Student: The target is a DHHA1 domain-containing protein from Mycoplasmatota.

Target sequence: MAYYDKVVPTDVVSMAADEILRTAGRKAAFVIAKMSDEKGYKLSARGIETNVQVIAEAVGGGGHFASAAARTKEPLKVFVENIRQAIIDKKEG

Starting minibinder: SNYEAIKLIALATFAALPKEDEELAKEVAVRVIRRLAKKLGDVSDEEIEELIKLIEDDPEEAVEIAEEQEKEDGPVYVIVVDDDEQ

Tutor: Every structure and binding outcome here is a prediction, with no experimental measurement behind it.

Student: If the starting binder, as parent, acquires V32I and L40M, which way would predicted binding move?

Tutor: Probably nowhere. In the binder's second helix, Ile32 keeps the contact with target Glu19 and adds Ala16, while Met40 reaches target Pro9 as well as Val12. Slightly longer hydrophobic side chains seem to fit without paying off, so the parent stays.

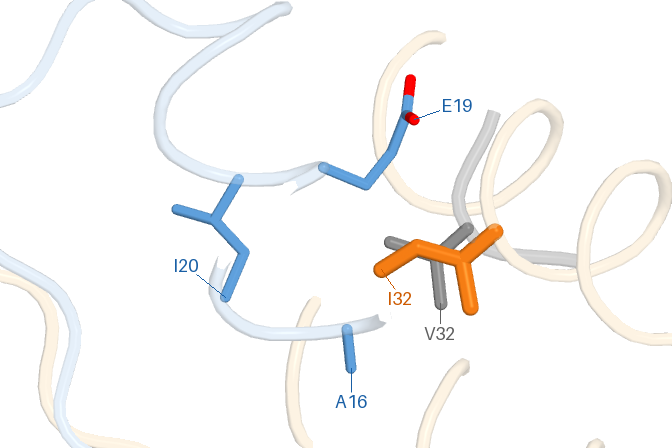
V32I beside target Ala16, Glu19 and Ile20, with the old side chain gray, the new one orange and target residues blue. Throughout, dashed lines are the polar contacts of just the one model drawn; some don't hold up in repeat predictions, and the text doesn't count them.

Student: How do I9T, V76A and D83E affect the predicted favourability of binding?

Tutor: It goes down. Binder Ile9, in the first helix, lies against target Val8, Val12 and Ala16; the smaller, polar Thr9 meets Val7 and Val12 in a shifted pose. Binder Ala76 loses target Val8 too. Despite new backbone hydrogen bonds from Ala76 and Glu83, thinner hydrophobic packing may explain the decline.

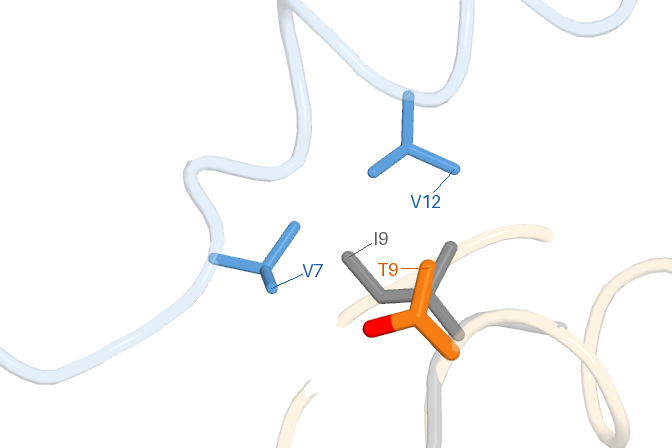
I9T with target Val7 and Val12, the old binder laid onto the new pose.

Student: Does a variant with V78F, V81T and D82E gain or lose predicted affinity?

Tutor: It loses heavily, and no reliable complex emerges. In the parent's strand, Val78 touches target Val31, and Val81 touches Phe30 and Ile87; binder Asp82 is peripheral. Crowding at 78 or polarity at 81 could be responsible.

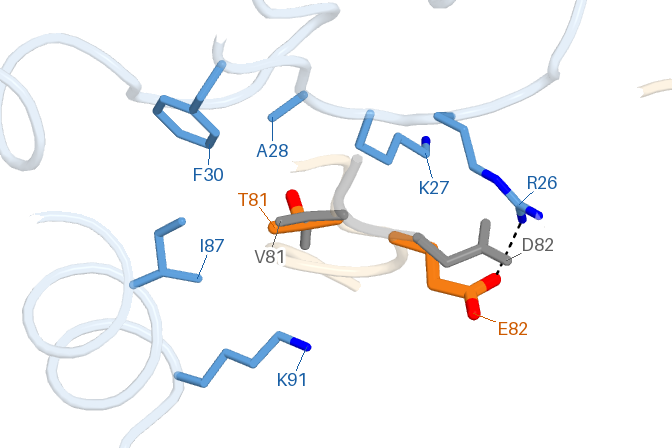
V81T and D82E near target Arg26, Lys27, Ala28, Phe30, Ile87 and Lys91.

Student: Which direction does modelled binding move with E4H, K39L and G74S?

Tutor: Downward. Binder Gly74, in the loop before the strand, loses its backbone hydrogen bond to target Tyr41 on becoming serine, perhaps because that loop needs glycine's flexibility. Binder Leu39 keeps target Met15 but has no charge, and His4 makes no lasting contact.

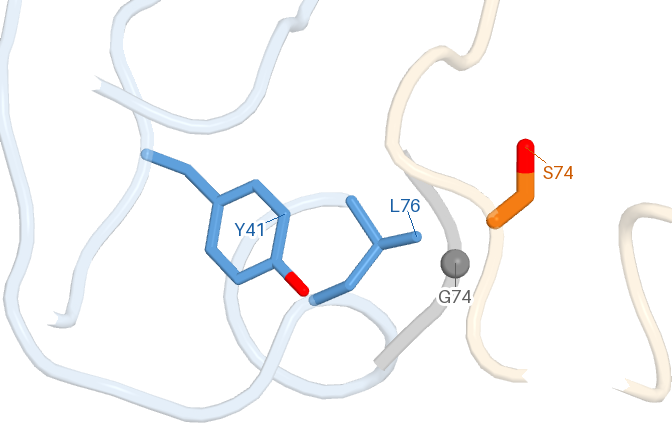
G74S beside target Tyr41 and Leu76.

Student: Suppose the parent takes A5L, L36Q and D73S. What is expected of binding?

Tutor: A steep fall, with no dependable placement of the binder. The parent's Ala5 sits against target Val8, its Leu36 covers Val12 and Met15, and its Asp73 hydrogen-bonds to Lys34. Polar glutamine seems ill suited to that hydrophobic patch, though any of the changes could contribute.

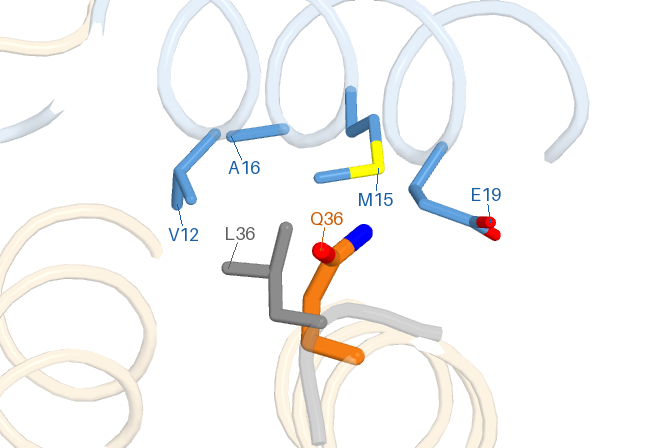
L36Q near target Val12, Met15, Ala16 and Glu19.

Student: What do Y77W and D83E do to predicted favourability?

Tutor: It drops sharply, leaving the docking uncertain. Binder Tyr77 rests on target Ile32, Leu76 and Val80 and hydrogen-bonds to Arg84 through a hydroxyl that tryptophan lacks. Binder Asp83 touches target Lys27. D83E still allowed docking earlier, but that doesn't establish tryptophan as the sole cause.

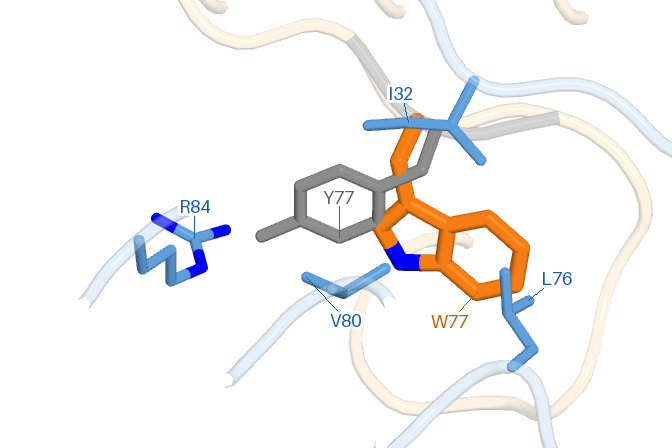
Y77W among target Ile32, Leu76, Val80 and Arg84.

Student: Is predicted affinity gained or lost with L36F, Y77F and V81M?

Tutor: It is lost. Binder Phe36 adds target Ala16, and Met81 extends to Thr50, but Phe77 cannot hydrogen-bond to Arg84. Binder Ile9 and Val76 also let go of target Val8. The added bulk may unsettle the fit elsewhere.

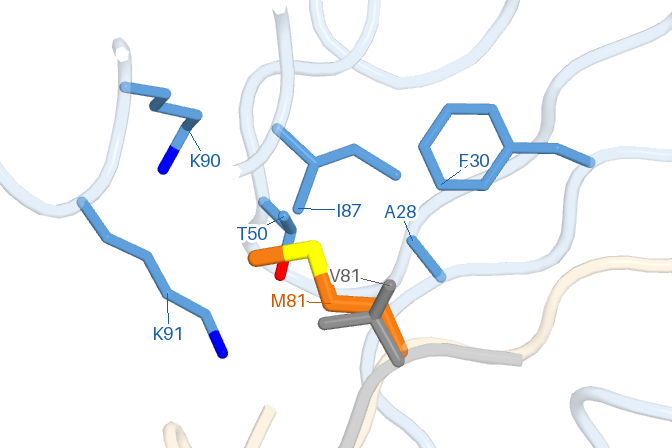
V81M with target Ala28, Phe30, Thr50, Ile87, Lys90 and Lys91.

Student: Where does predicted binding go with L24D, R31K and D73A?

Tutor: It stays about level. In the second helix, binder Asp24 gains a salt bridge to target Arg26, while Lys31 retreats from Glu19 and only grazes Thr23. Binder Ala73 makes a backbone hydrogen bond with target Tyr41 in place of Lys34. Gains and losses may cancel, and the parent is kept.

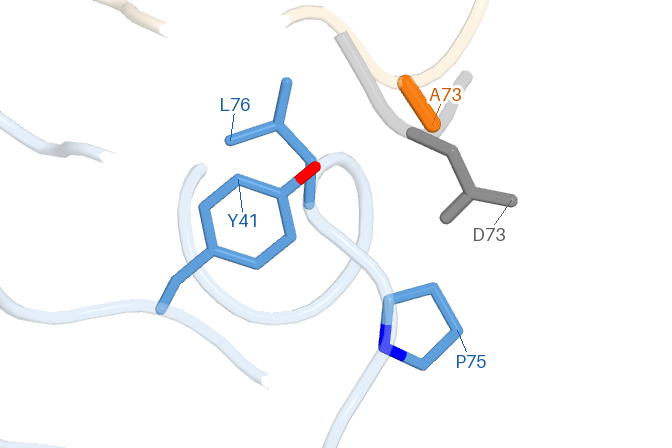
D73A near target Tyr41, Pro75 and Leu76.

Student: If the parent acquires E4L and L8F, which way would modelled binding move?

Tutor: Probably nowhere. Binder position 4 only brushes target Asp5 either way. Phe8 gives up the contacts leucine made with target Lys6 and Val8, suggesting that this part of the first helix contributes modestly. Neither change is kept.

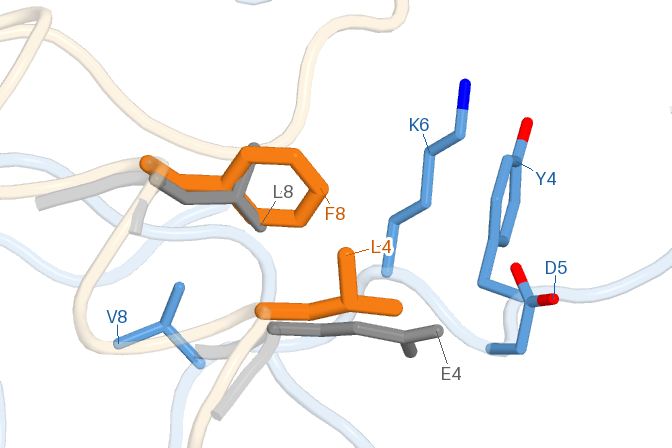
L8F and E4L near target Tyr4, Asp5, Lys6 and Val8.

Student: How is predicted favourability affected by L36Y, D73S and V78F?

Tutor: It plunges, and the complex cannot be modelled with confidence. Binder Tyr36 would bring a hydroxyl toward target Val12 and Met15, and Phe78 a large ring toward Val31. V78F and D73S have each appeared in an earlier collapse, so both are suspects, though neither is isolated.

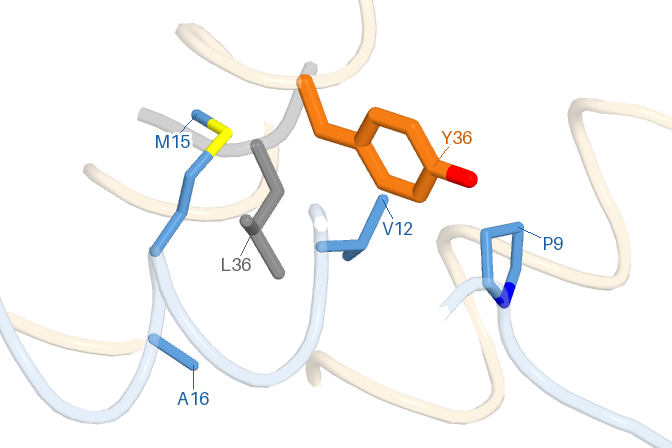
L36Y near target Pro9, Val12, Met15 and Ala16.

Student: Does the S1Y, T13Y and V81W variant gain or lose computed affinity?

Tutor: It loses affinity. Binder Trp81 spreads to target Thr50, Ile55 and Lys90, Tyr13 adds a hydrogen bond to Thr23, and Tyr1 finds no stable partner. Meanwhile, binder Ile9 leaves target Val8 and Val12, and Val28 leaves Ile20. As with Met81, wider reach may come at the expense of helix packing.

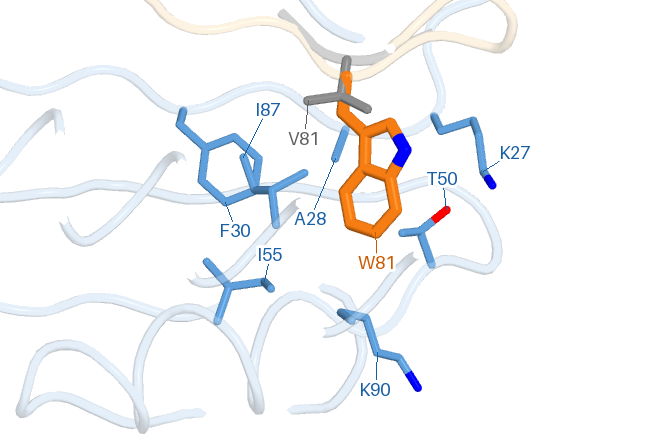
V81W with target Lys27, Ala28, Phe30, Thr50, Ile55, Ile87 and Lys90.

Student: Which direction does predicted binding take with L40F and V80F?

Tutor: Far downward, with no trustworthy bound arrangement. The parent's Leu40 meets target Val12, and its Val80, in the strand, meets Ile20. Both replacements are hydrophobic, so size and shape are the likelier problem.

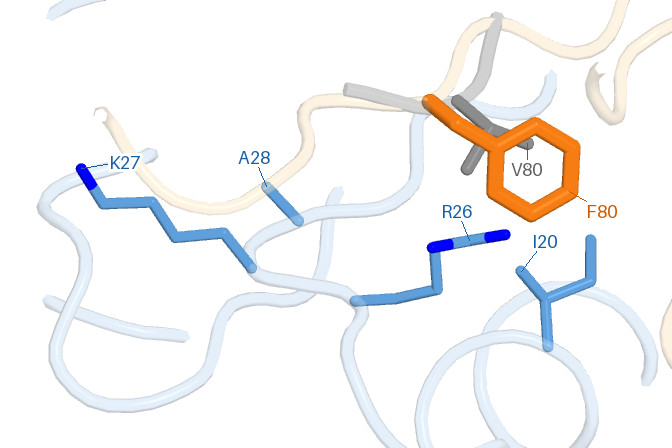
V80F near target Ile20, Arg26, Lys27 and Ala28.

Student: Imagine the parent with E4K, R35K and I79P. Where would predicted binding go?

Tutor: Steeply down, and the binder's position is unresolved. Binder Ile79 pairs its backbone with target Phe30 and nestles against Ile83 and Arg84. Proline lacks the amide hydrogen and favours other backbone angles, so it probably disrupts the strand. Lys35 may also disturb the salt bridges binder Arg35 makes with target Asp18 and Glu19.

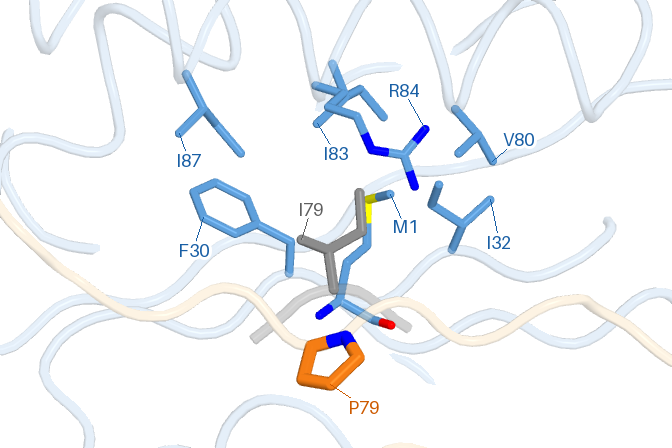
I79P with target Met1, Phe30, Ile32, Val80, Ile83, Arg84 and Ile87.

Student: What happens to predicted favourability with R31K and V63H?

Tutor: It goes up, and this variant becomes the parent. Binder Lys31 keeps target Thr23 but loses Glu19, while position 63, in the fourth helix, has no persistent target contact before or after. R31K also appeared in a neutral variant, and the contacts don't explain this gain.

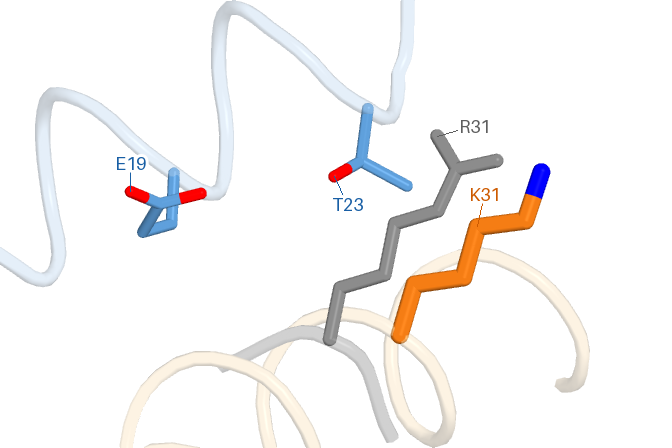
R31K beside target Glu19 and Thr23.

Student: Against this parent, do E4M, L40F and D73G gain or lose predicted affinity?

Tutor: They lose it. Binder Gly73 drops the hydrogen bond to target Lys34, and neighbouring Gly74 drops its bond to Tyr41, suggesting a loosened loop. Met4 stays clear of the target. Binder Phe40 still meets target Val12, which points toward V80F in the earlier collapse, although the parent differs.

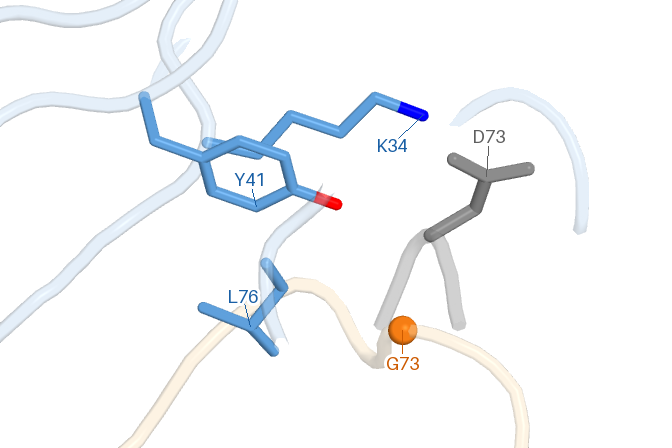
D73G near target Lys34, Tyr41 and Leu76.

Student: Which way does modelled binding move with L8F, Y77Q and D83Q?

Tutor: Far downward. Binder Gln77 keeps the backbone pairing with target Ile32 but loses the Arg84 hydrogen bond, and the preceding loop releases Lys34 and Tyr41. Binder Phe8 turns to target Tyr4, while Gln83 stays at Lys27. Since L8F was tolerated earlier, losing the ring at 77 is a plausible cause.

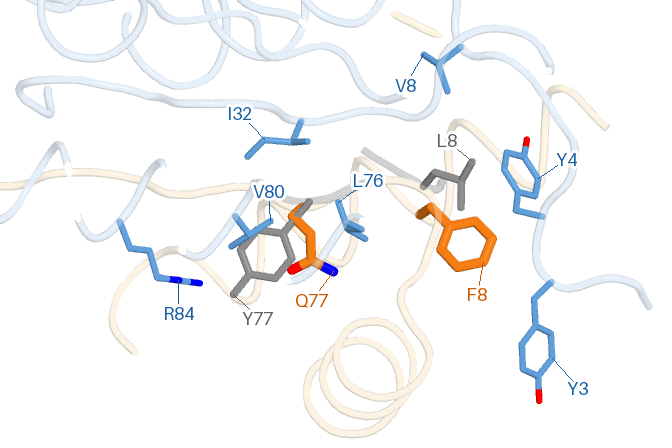
Y77Q and L8F with target Tyr3, Tyr4, Val8, Ile32, Leu76, Val80 and Arg84.

Student: If the parent acquires P18L, K31Y and Y77W, which way would predicted binding move?

Tutor: Upward, most likely, and all three carry forward. Binder Tyr31 lies along target Arg22 and Thr23. Trp77 loses the Arg84 hydrogen bond but adds target Leu76 and Lys77, so tryptophan can fit in this background. Binder Leu18 stays off the target and might steady its helix. Salt bridges also form from binder Glu20 to target Arg26 and binder Asp73 to target Lys34, so the credit can't be assigned.

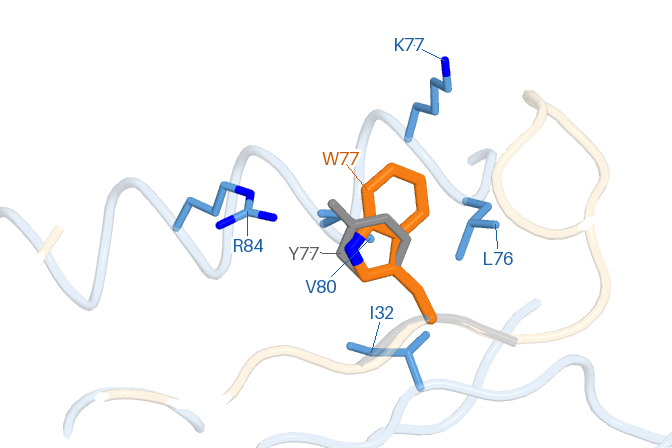
Y77W among target Ile32, Leu76, Lys77, Val80 and Arg84.

Student: How do E4M, K39Y and W77Y affect predicted favourability?

Tutor: It rises, and these changes are kept. Binder Tyr77 recovers the hydrogen bond to target Arg84, and Met4 now touches Lys6. Binder Tyr39 stays against target Met15, trading a salt bridge with Glu19 for a hydrogen bond to Asp11, while Tyr31 gains one to Glu19. Tyrosine plausibly suits these sites by combining a packing surface with a polar tip, though no change is isolated.

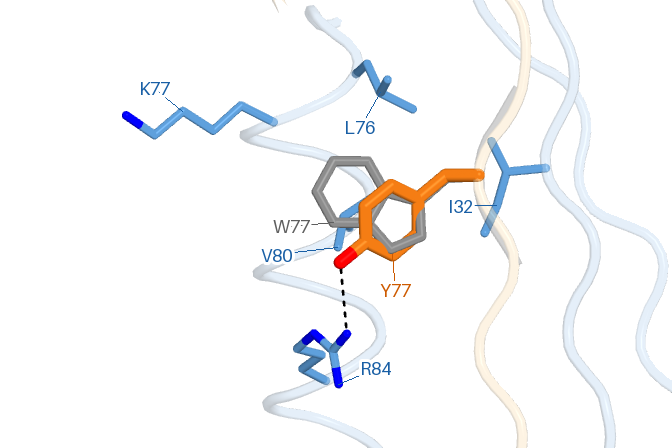
W77Y among target Ile32, Leu76, Lys77, Val80 and Arg84.

Student: Which design comes out best overall?

Tutor: That last variant, which is predicted to bind far better than the start. It carries E4M, P18L, R31Y, K39Y and V63H.

Final sequence: SNYMAIKLIALATFAALLKEDEELAKEVAVYVIRRLAKYLGDVSDEEIEELIKLIEDDPEEAHEIAEEQEKEDGPVYVIVVDDDEQ

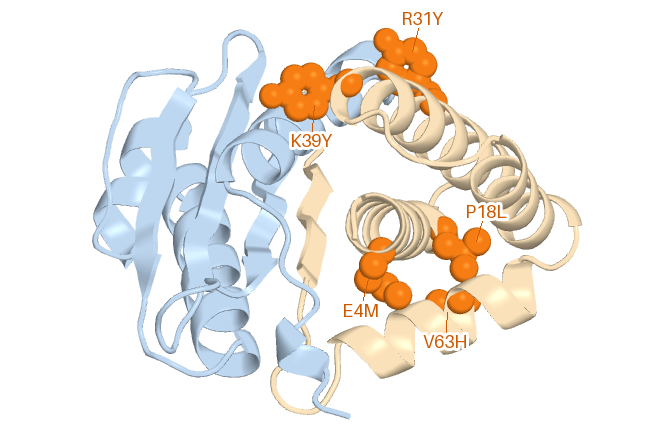
The whole final complex, with the target pale blue, the binder pale orange and side chains that differ from the start as orange spheres.

Student: What does this target want from a binder?

Tutor: The predictions favor a binder strand, residues 77 to 81, paired with the target's backbone from Lys27 to Ile32. It carries compact hydrophobic side chains at 78 to 81 and an aromatic at 77, where tyrosine can reach target Arg84. Before it, binder Asp73, Gly74 and Pro75 hold target Lys34 and Tyr41.

On the helices, they favor aliphatic residues at binder 9, 28, 32, 36 and 40, covering target Val8, Val12, Met15, Ala16 and Ile20. Around that patch, binder Tyr31 and Arg35 engage target Glu19, Tyr39 meets Asp11, and Glu20 pairs with Arg26.

Bearing in mind that the changes came in groups, the predictions argue against proline in the strand, bulky residues at 78, 80 and 81, polar replacements at 9 and 36, a nonaromatic residue at 77, and changes that loosen the loop at 73 and 74.